# Mutating a nanobody against bacterial ribosomal protein uL22

Target, large ribosomal subunit protein uL22: MEAKAKFTYIRQSPRKLRLVVDLVRGKGVQEALDCLKFQRKVGAVDVSKLIRSAVANALQKGGARADRLFVKTIMVDQAAIMKRFMPRAKGSASSIQKKLSHMTVVLDERI

Starting nanobody (VHH): QVQLQESGGGLVQPGGSLRLSCAASGTDFRNDHMGWYRQAPGKERELVASIFKDDIAVYAESVEGRFTISRDNVKNTLYLQMNSLKPEDTAMYYCRDDYSESWGQGTQVTVSS

Predicted complex (target, then binder):
């Protein structure tokens, strides 16, 4: 049984989020959430929330065993780029780009 | 054998609070994954909250921020603190031990003005 969650337009860059998701890919849900609990990186909160949302989906009707759930797939995709105008000296201007992310997790049960 | 008994349900006005308790016996309560589920008449049973080892908690979206699951390993008791109750929270609430797949008999929560 697979369970999924997706968060869109996260205000963290895909590169930074991928460093965090690599820590949890393939781990059991308990181990993954324990790992993220002690991470000080901002992206760790977002990844933890994503996994918790997928766990809630897996447990919804009482059919899945929580001790068997693991992170089967977790992916980070680039979303739209936020552009901001920043004035510069001498009348010039430049845009500042802030990358946004989409994250998807798929949980499954181990035997 | 695992035995689970819920208590603490009752009638409360919208915006009110209740604290549900679930006394467990016959299990290693500290290491079990446990949860609260609820079922309104004519509806499917649904997850409310679940607690993992080291008190890591998971909540249904509809109750996040309003309900808190916890446990007391000395008393072998699971708790659900329910704040800011709404009429849609009206249901029979069940305690579940995941490992043994045991359910309690339930406690009724009714939220109405």
């Amino acid at each position: 049984m697979e369970a999924k969650a997706k968060f869109t337009y996260i205000r963290q860059s895909p590169r930074k989020l991928r460093l965090v998701v690599d820590l949890v890919r393939g781990k059991g849900v308990q181990e993954a959430l324990d790992c993220l609990k002690f991470q000080r990186k901002v992206g760790a909160v977002d990844v933890s929330k994503l996994i918790r949302s997928a766990v809630a989906n897996a447990l919804q009707k009482g059919g899945a065993r929580a001790d068997r759930l693991f992170v089967k797939t977790i992916m980070v995709d680039q979303a739209a780029i936020m552009k901001r105008f920043m004035p510069r000296a001498k009348g010039s201007a430049s845009s500042i780009q802030k990358k946004l992310s989409h994250m998807t997790v798929v949980l499954d049960e181990r035997i | 054998q695992v035995q689970l008994q819920e208590s603490g349900g009752g009638l409360v006005q919208p915006g009110g609070s209740l604290r549900l308790s679930c006394a467990a016996s016959g299990t290693d309560f500290r290491n079990d994954h446990m949860g609260w589920y609820r079922q309104a008449p004519g509806k499917e049973r649904e997850l409310v909250a679940s607690i993992f080892k080291d008190d890591i908690a998971v909540y249904a979206e509809s109750v996040e921020g309003r309900f808190t699951i916890s446990r007391d390993n000395v008393k072998n008791t699971l708790y659900l603190q329910m704040n800011s109750l709404k009429p849609e929270d009206t249901a029979m609430y069940y305690c579940r031990d995941d490992y043994s797949e045991s359910w309690g008999q339930g406690t009724q929560v009714t939220v109405s003005s």

The site on uL22 had a helical part, comprising Val29, Gln30, Leu33, Asp34, Lys37, Arg52, Val55, Ala56, Leu59, Gln60, Ala66 and Asp67, and a loop part, comprising Lys61, Gly62, Ala64 and Arg65. The nanobody's CDR2 lay against the helices, CDR1 and CDR3 approached the region around target Ala66, and framework residues met the stretch from target Ala56 to Gly62.

Every structure here, and every gain, loss or tie, was computed rather than measured. Each trial mutated the best design so far, called the reference, which at first was the starting nanobody. Numbering is sequential along each chain and follows no antibody scheme.

## Trial 1: I56V

Binder Ile56, in CDR2, packed against target Leu33 and Asp34. Under I56V, the interface was predicted to become weaker. Valine kept the contact with Leu33 but no longer reached Asp34. It has the same branching as isoleucine with one carbon fewer, so it probably covered too little of the helix.

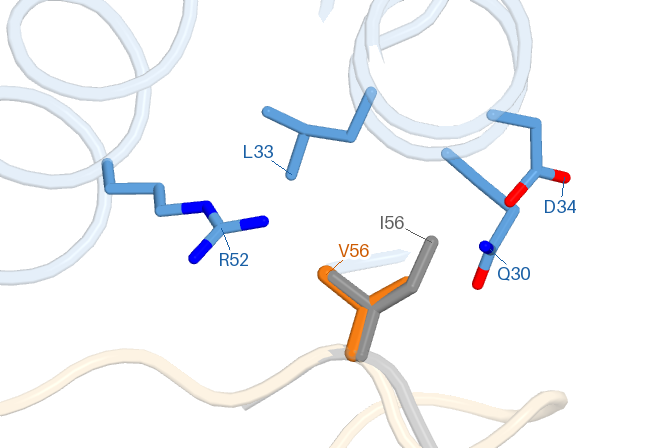
I56V near target Gln30, Leu33, Asp34 and Arg52, with the old side chain gray, the new one orange and target residues blue. In every panel, a dashed line is a polar contact in that particular model; the description keeps to bonds found in a majority of the models.

## Trial 2: I56Q

Glutamine put a polar amide where binder Ile56 had rested on target Leu33 and Asp34. Predicted affinity diminished versus the reference. Gln56 hydrogen-bonded to target Asp34 and Arg52 but gave up the packing on Leu33. Those charged groups can also bond to water, so the new bonds probably repaid little of the lost hydrophobic contact.

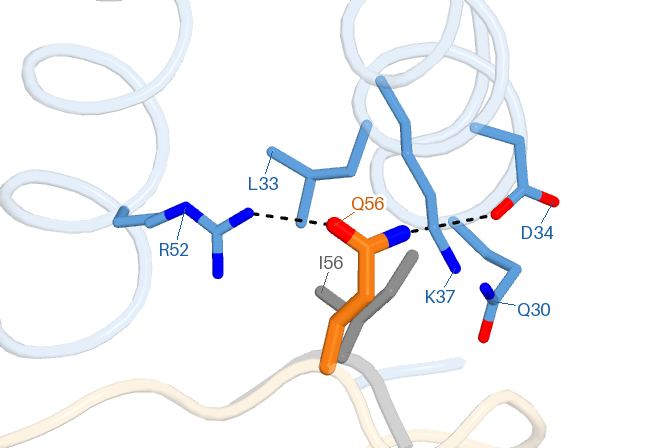
I56Q beside target Gln30, Leu33, Asp34, Lys37 and Arg52.

## Trial 3: F52S

The ring of binder Phe52, in CDR2, sat among target Val29, Gln30, Val55 and Ala66. After F52S, predicted affinity was greatly reduced, and the complex could not be modelled with confidence. A small, polar serine presumably could not fill this mostly nonpolar patch.

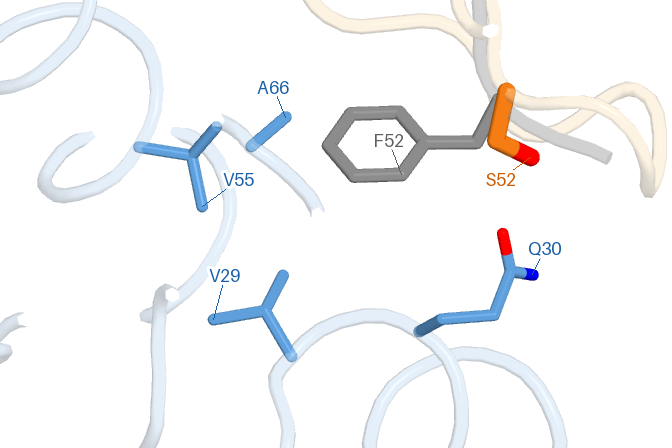
F52S laid onto the reference pose, with target Val29, Gln30, Val55 and Ala66.

## Trial 4: I56F

This mutation offered an aromatic ring in place of binder Ile56 and its contacts with target Leu33 and Asp34. The modelled interface became weaker. Phe56 touched only Leu33, which suggested that hydrophobicity was not enough and that a flat ring fitted less well than a branched chain.

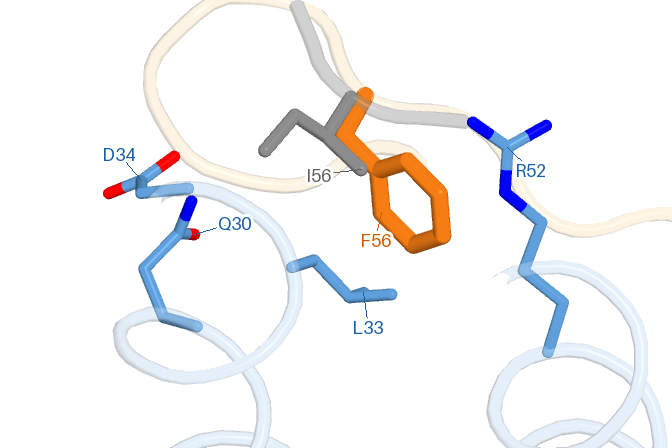
I56F with target Gln30, Leu33, Asp34 and Arg52.

## Trial 5: I56Y

Tyrosine brought both a ring and a hydroxyl to the spot where binder Ile56 met target Leu33 and Asp34. Expected affinity fell below that of the reference.

Tyr56 packed on target Leu33 and Lys37, and binder Arg96 gained a hydrogen bond to the backbone of target Ala64. However, binder Lys53 lost its backbone hydrogen bond to target Gln30, and binder Val58 came off target Val55. Accommodating the ring may have shifted the rest of CDR2.

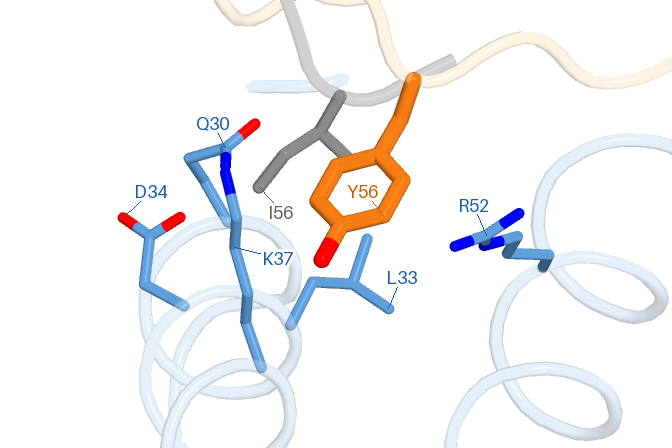
I56Y among target Gln30, Leu33, Asp34, Lys37 and Arg52.

## Trial 6: K53T

Binder Lys53, in CDR2, hydrogen-bonded to target Gln30 through its backbone. Predicted affinity after K53T was reduced. Thr53 still made a hydrogen bond to Gln30, and binder Tyr99 picked up packing on target Arg65, so the contacts did not explain the drop. Lysine's length or positive charge may have mattered.

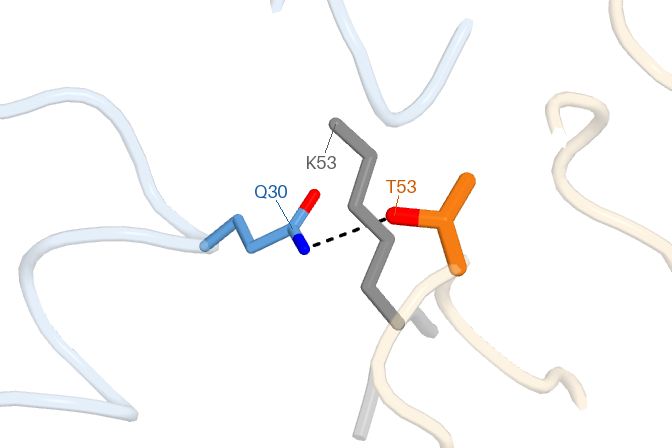
K53T next to target Gln30.

## Trial 7: F52P

Proline replaced binder Phe52, the ring contacting target Val29, Gln30, Val55 and Ala66. Under F52P, the interface was predicted to weaken. The nanobody adopted a different pose, with Pro52 against target Arg11, outside the original site. As with serine, removing the ring seemed to take away an anchor, and proline may also have constrained the loop.

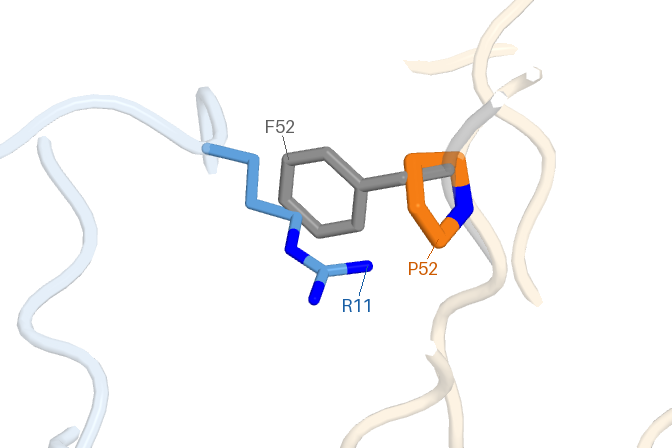
F52P near target Arg11, with the old binder laid onto the new pose.

## Trial 8: V58Y

Binder Val58, in CDR2, nestled against target Arg52, Val55 and Ala56. With tyrosine there, computed affinity fell far below that of the reference, and no reliable pose emerged. Valine lay close against the helix, so there was probably no room for a large ring.

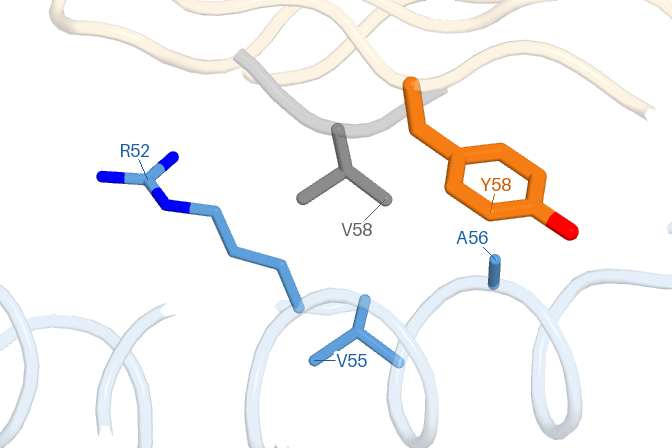
V58Y with target Arg52, Val55 and Ala56.

## Trial 9: V58K

Lysine introduced a long, charged chain where binder Val58 packed on target Arg52, Val55 and Ala56. Predicted affinity dropped sharply, again without a trustworthy pose. Both replacements were larger and more polar than valine, which pointed to a snug, nonpolar space. Lysine may also have been repelled by Arg52.

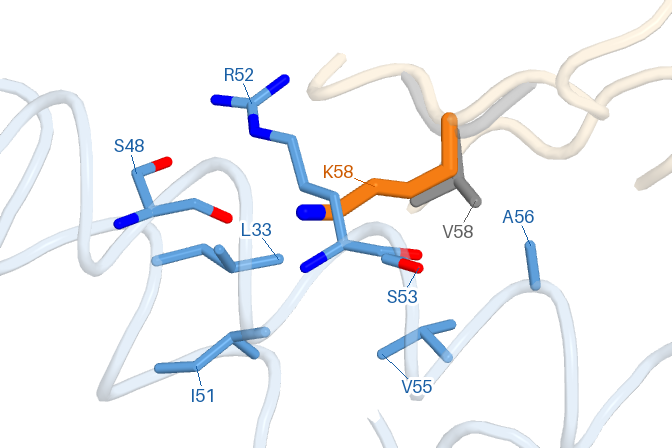
V58K laid onto the reference pose, with target Leu33, Ser48, Ile51, Arg52, Ser53, Val55 and Ala56.

## Trial 10: D98S

Binder Asp98, in CDR3, packed on target Arg65 and hydrogen-bonded to the backbone of target Ala66, while sitting near the like charge of target Asp67. Under D98S, the modelled interface was neither clearly stronger nor weaker. Serine kept the bond to Ala66 and shed both the packing and the repulsion, which may have roughly cancelled. Asp98 stayed.

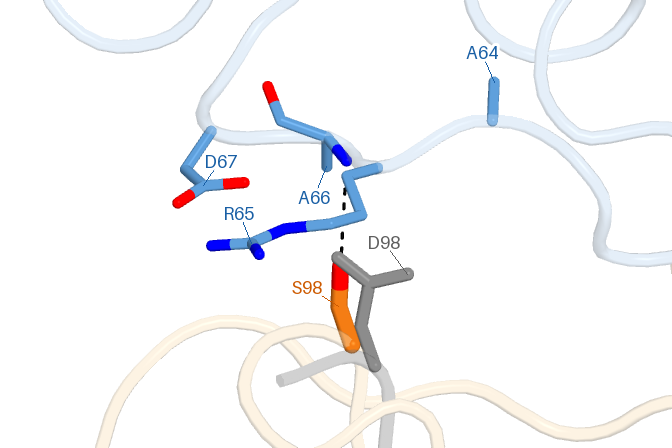
D98S beside target Ala64, Arg65, Ala66 and Asp67.

## Trial 11: D98H

Histidine was tried next in place of binder Asp98, which contacted target Arg65 and Ala66 close to Asp67. Predicted affinity stayed about level with the reference, so the mutation was not kept.

The contacts nevertheless rearranged. His98 packed on target Gly62, binder His33 gained packing on target Arg65 and a hydrogen bond to the Ala66 backbone, and binder Tyr37 met target Lys61. Meanwhile, binder Phe52, Lys53 and Val58 lost contacts with target Val29, Gln30 and Ala56, respectively. Gains around the target's loop apparently offset losses along its helices.

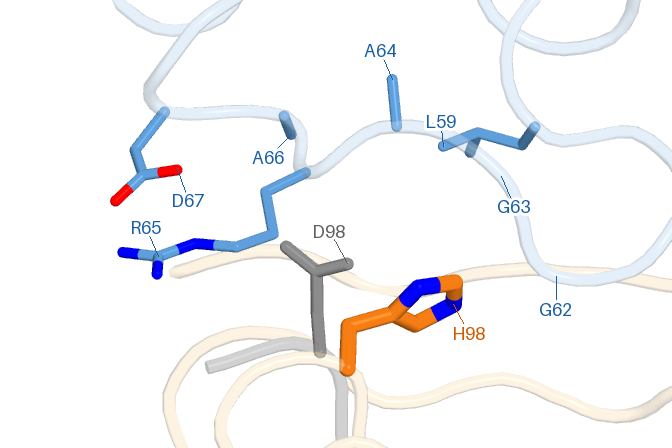
D98H with target Leu59, Gly62, Gly63, Ala64, Arg65, Ala66 and Asp67.

## Trial 12: K53D

This mutation reversed the charge of binder Lys53, whose backbone bonded to target Gln30. Predicted affinity was greatly reduced, and the variant had no dependable pose. Aspartate added a negative charge just before binder Asp54 and Asp55, in a loop already facing target Asp34. Repulsion could explain why it fared worse than neutral threonine.

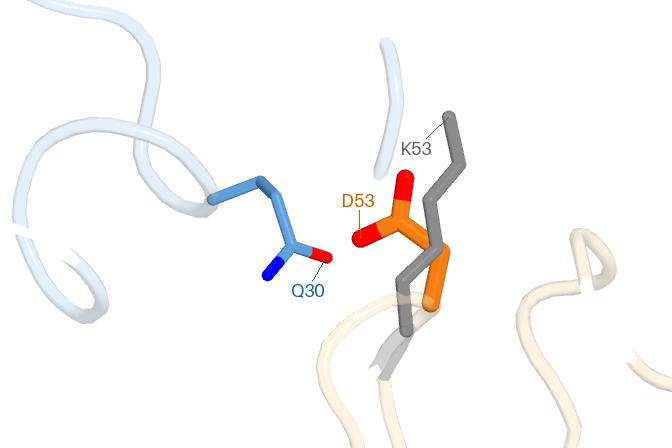
K53D laid onto the reference pose, with target Gln30.

## Trial 13: D54G

Binder Asp54, in CDR2, held its carboxylate close to that of target Asp34. Under D54G, the interface was predicted to become stronger, and this variant became the reference.

The repulsion was gone, and the backbone of Gly54 hydrogen-bonded to target Lys37. Removing the charge probably helped, and glycine's flexibility may have let the loop settle more comfortably against the helix.

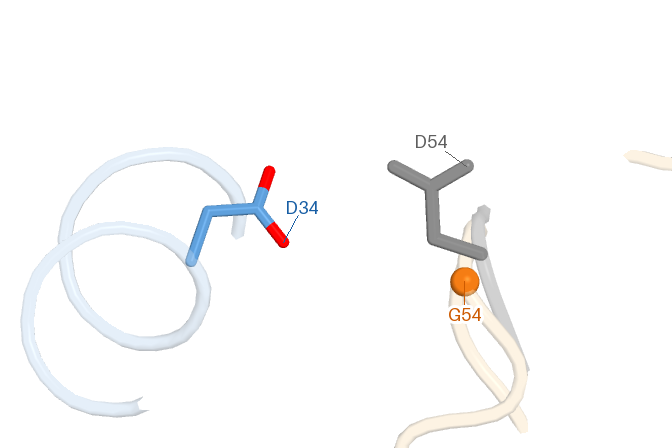
D54G opposite target Asp34.

## Trial 14: G54L

Leucine put a side chain back on binder Gly54, whose backbone bonded to target Lys37. Predicted affinity diminished relative to the new reference.

Leu54 kept that bond and packed on target Phe38, and binder Ile56 reached target Lys37, but binder His33 lost contact with target Leu59. The extra packing may have come at the cost of loop strain or a shifted fit. Since leucine is also uncharged, glycine seemed to offer something beyond neutrality.

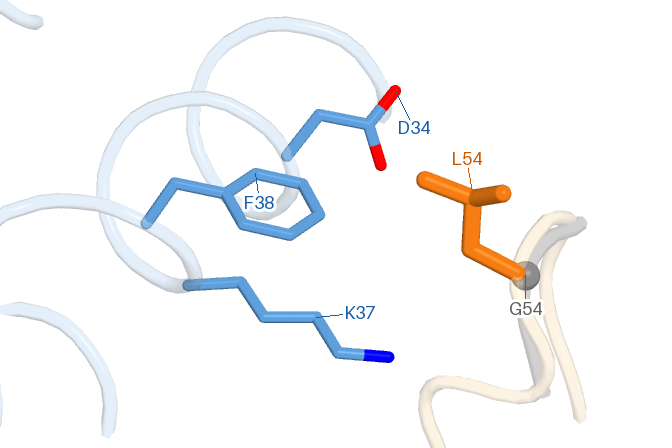
G54L near target Asp34, Lys37 and Phe38.

## Trial 15: K53R

Arginine preserved the positive charge of binder Lys53, which bonded through its backbone to target Gln30. Expected affinity was essentially unchanged, and lysine stayed. Arg53 retained the bond and also packed on Gln30. Alongside the threonine and aspartate results, this suggested that the position suited a long, basic side chain of either kind.

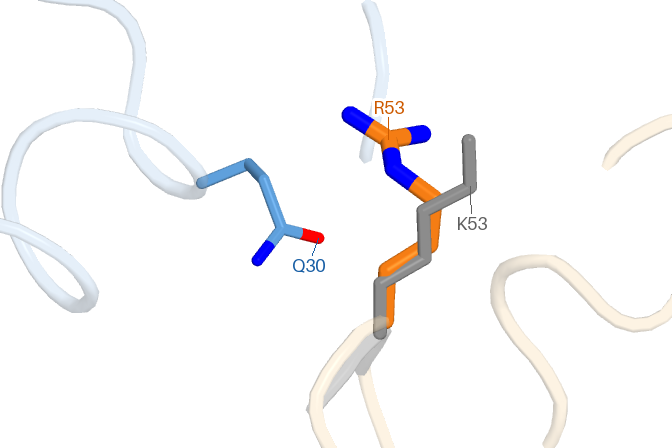
K53R against target Gln30.

## Trial 16: A57K

Binder Ala57, in CDR2, only grazed target Arg52 in the current reference. Under A57K, the interface was predicted to be about as strong as before, and alanine stayed. Lys57 hydrogen-bonded to Arg52 through its backbone, as alanine had in the starting design. The side chain probably pointed away from the target, which would explain why lysine was tolerated here but not at binder position 58.

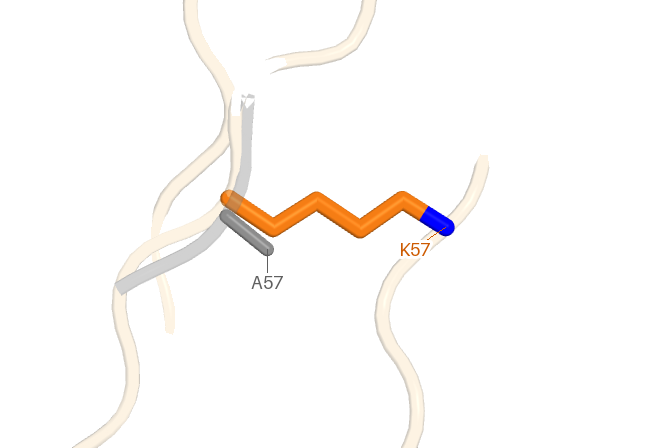
A57K, with no target residue close enough to be drawn.

## Trial 17: I56V

Valine was tried again, now with D54G present and binder Ile56 packing only on target Leu33. Predicted affinity diminished versus the reference. Val56 touched Leu33 too, so no lost partner accounted for the result. Isoleucine may simply have covered that leucine more fully.

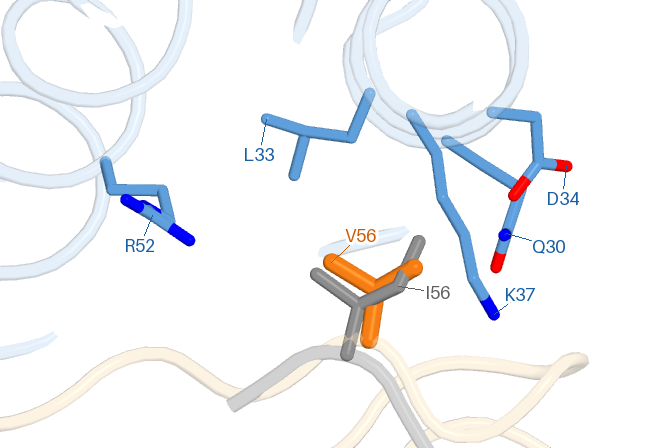
I56V with target Gln30, Leu33, Asp34, Lys37 and Arg52.

## Trial 18: H33I

Binder His33, in CDR1, packed on target Leu59 and Ala66. Predicted affinity after H33I was improved, and the variant became the reference.

Ile33 packed on target Ala66 and Asp67. Elsewhere, binder Ile56 reached target Lys37, and binder Asp98 gained a salt bridge and a backbone hydrogen bond with target Arg65. A branched, nonpolar side chain probably suited the surface at Ala66 better than a polar ring, and may have let CDR3 sit closer.

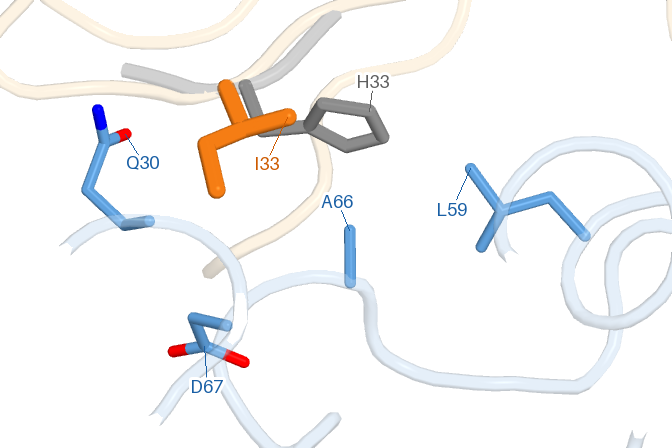
H33I among target Gln30, Leu59, Ala66 and Asp67.

## Trial 19: E101D

In the reference, binder Glu101 of CDR3 packed on target Arg65 and formed a salt bridge with it. Under E101D, the modelled interface became weaker, so glutamate stayed. Asp101 made no consistent contact with the target, and binder Asp98 lost its backbone bond to Arg65. The charge was the same, but a chain shorter by one methylene apparently could not span the gap.

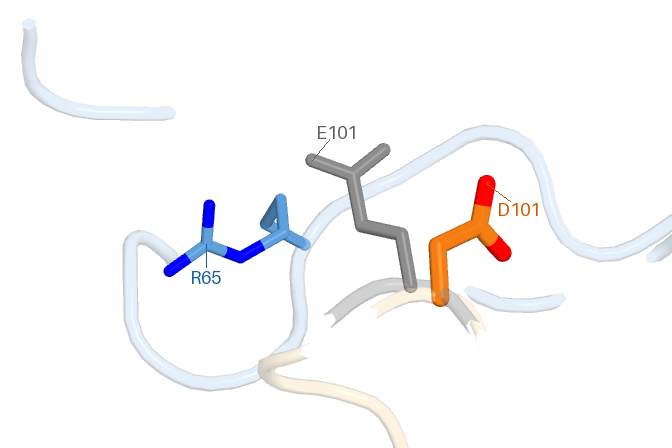
E101D beside target Arg65.

## The final design

The best design carried D54G and H33I. It was predicted to bind far better than the starting nanobody, with a confidently modelled interface.

Final sequence: QVQLQESGGGLVQPGGSLRLSCAASGTDFRNDIMGWYRQAPGKERELVASIFKGDIAVYAESVEGRFTISRDNVKNTLYLQMNSLKPEDTAMYYCRDDYSESWGQGTQVTVSS

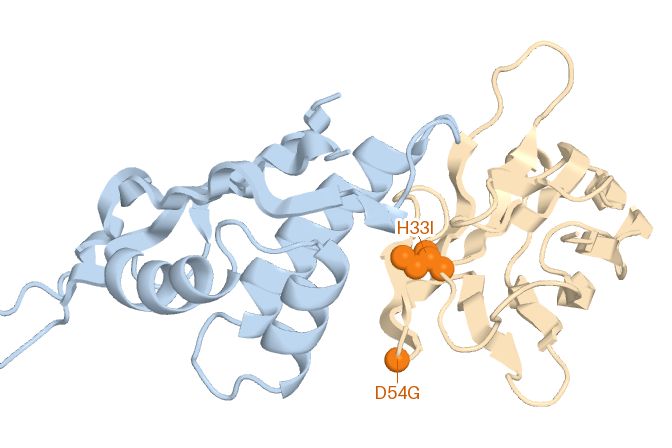
The final complex, with the target pale blue, the binder pale orange and the side chains that differ from the start as orange spheres.

## What uL22 wants from a binder

The predictions favored closely fitted hydrophobic side chains against the helices. Those were binder Phe52 on the patch around target Val29 and Val55, Ile56 on target Leu33, Val58 against target Val55 and Ala56, and Ile33 on target Ala66. They argued against removing the ring at 52, putting bulk or charge at 58, or making 56 shorter, polar or aromatic.

Near target Gln30 and Asp34, they favored lysine or arginine at binder position 53 and glycine at 54, with acidic residues best avoided at both. Binder position 57 tolerated alanine or lysine.

At target Arg65, they favored the reach of glutamate at binder position 101. Binder Asp98 also paired with that arginine in the final model, although serine and histidine had done about as well before H33I.

Binder Tyr37, Leu47 and Arg96 bonded to the target backbone at Leu59, Gln60 and Gly62, respectively, and binder Glu44 formed a salt bridge with target Lys61. These were never mutated, so their importance remained untested.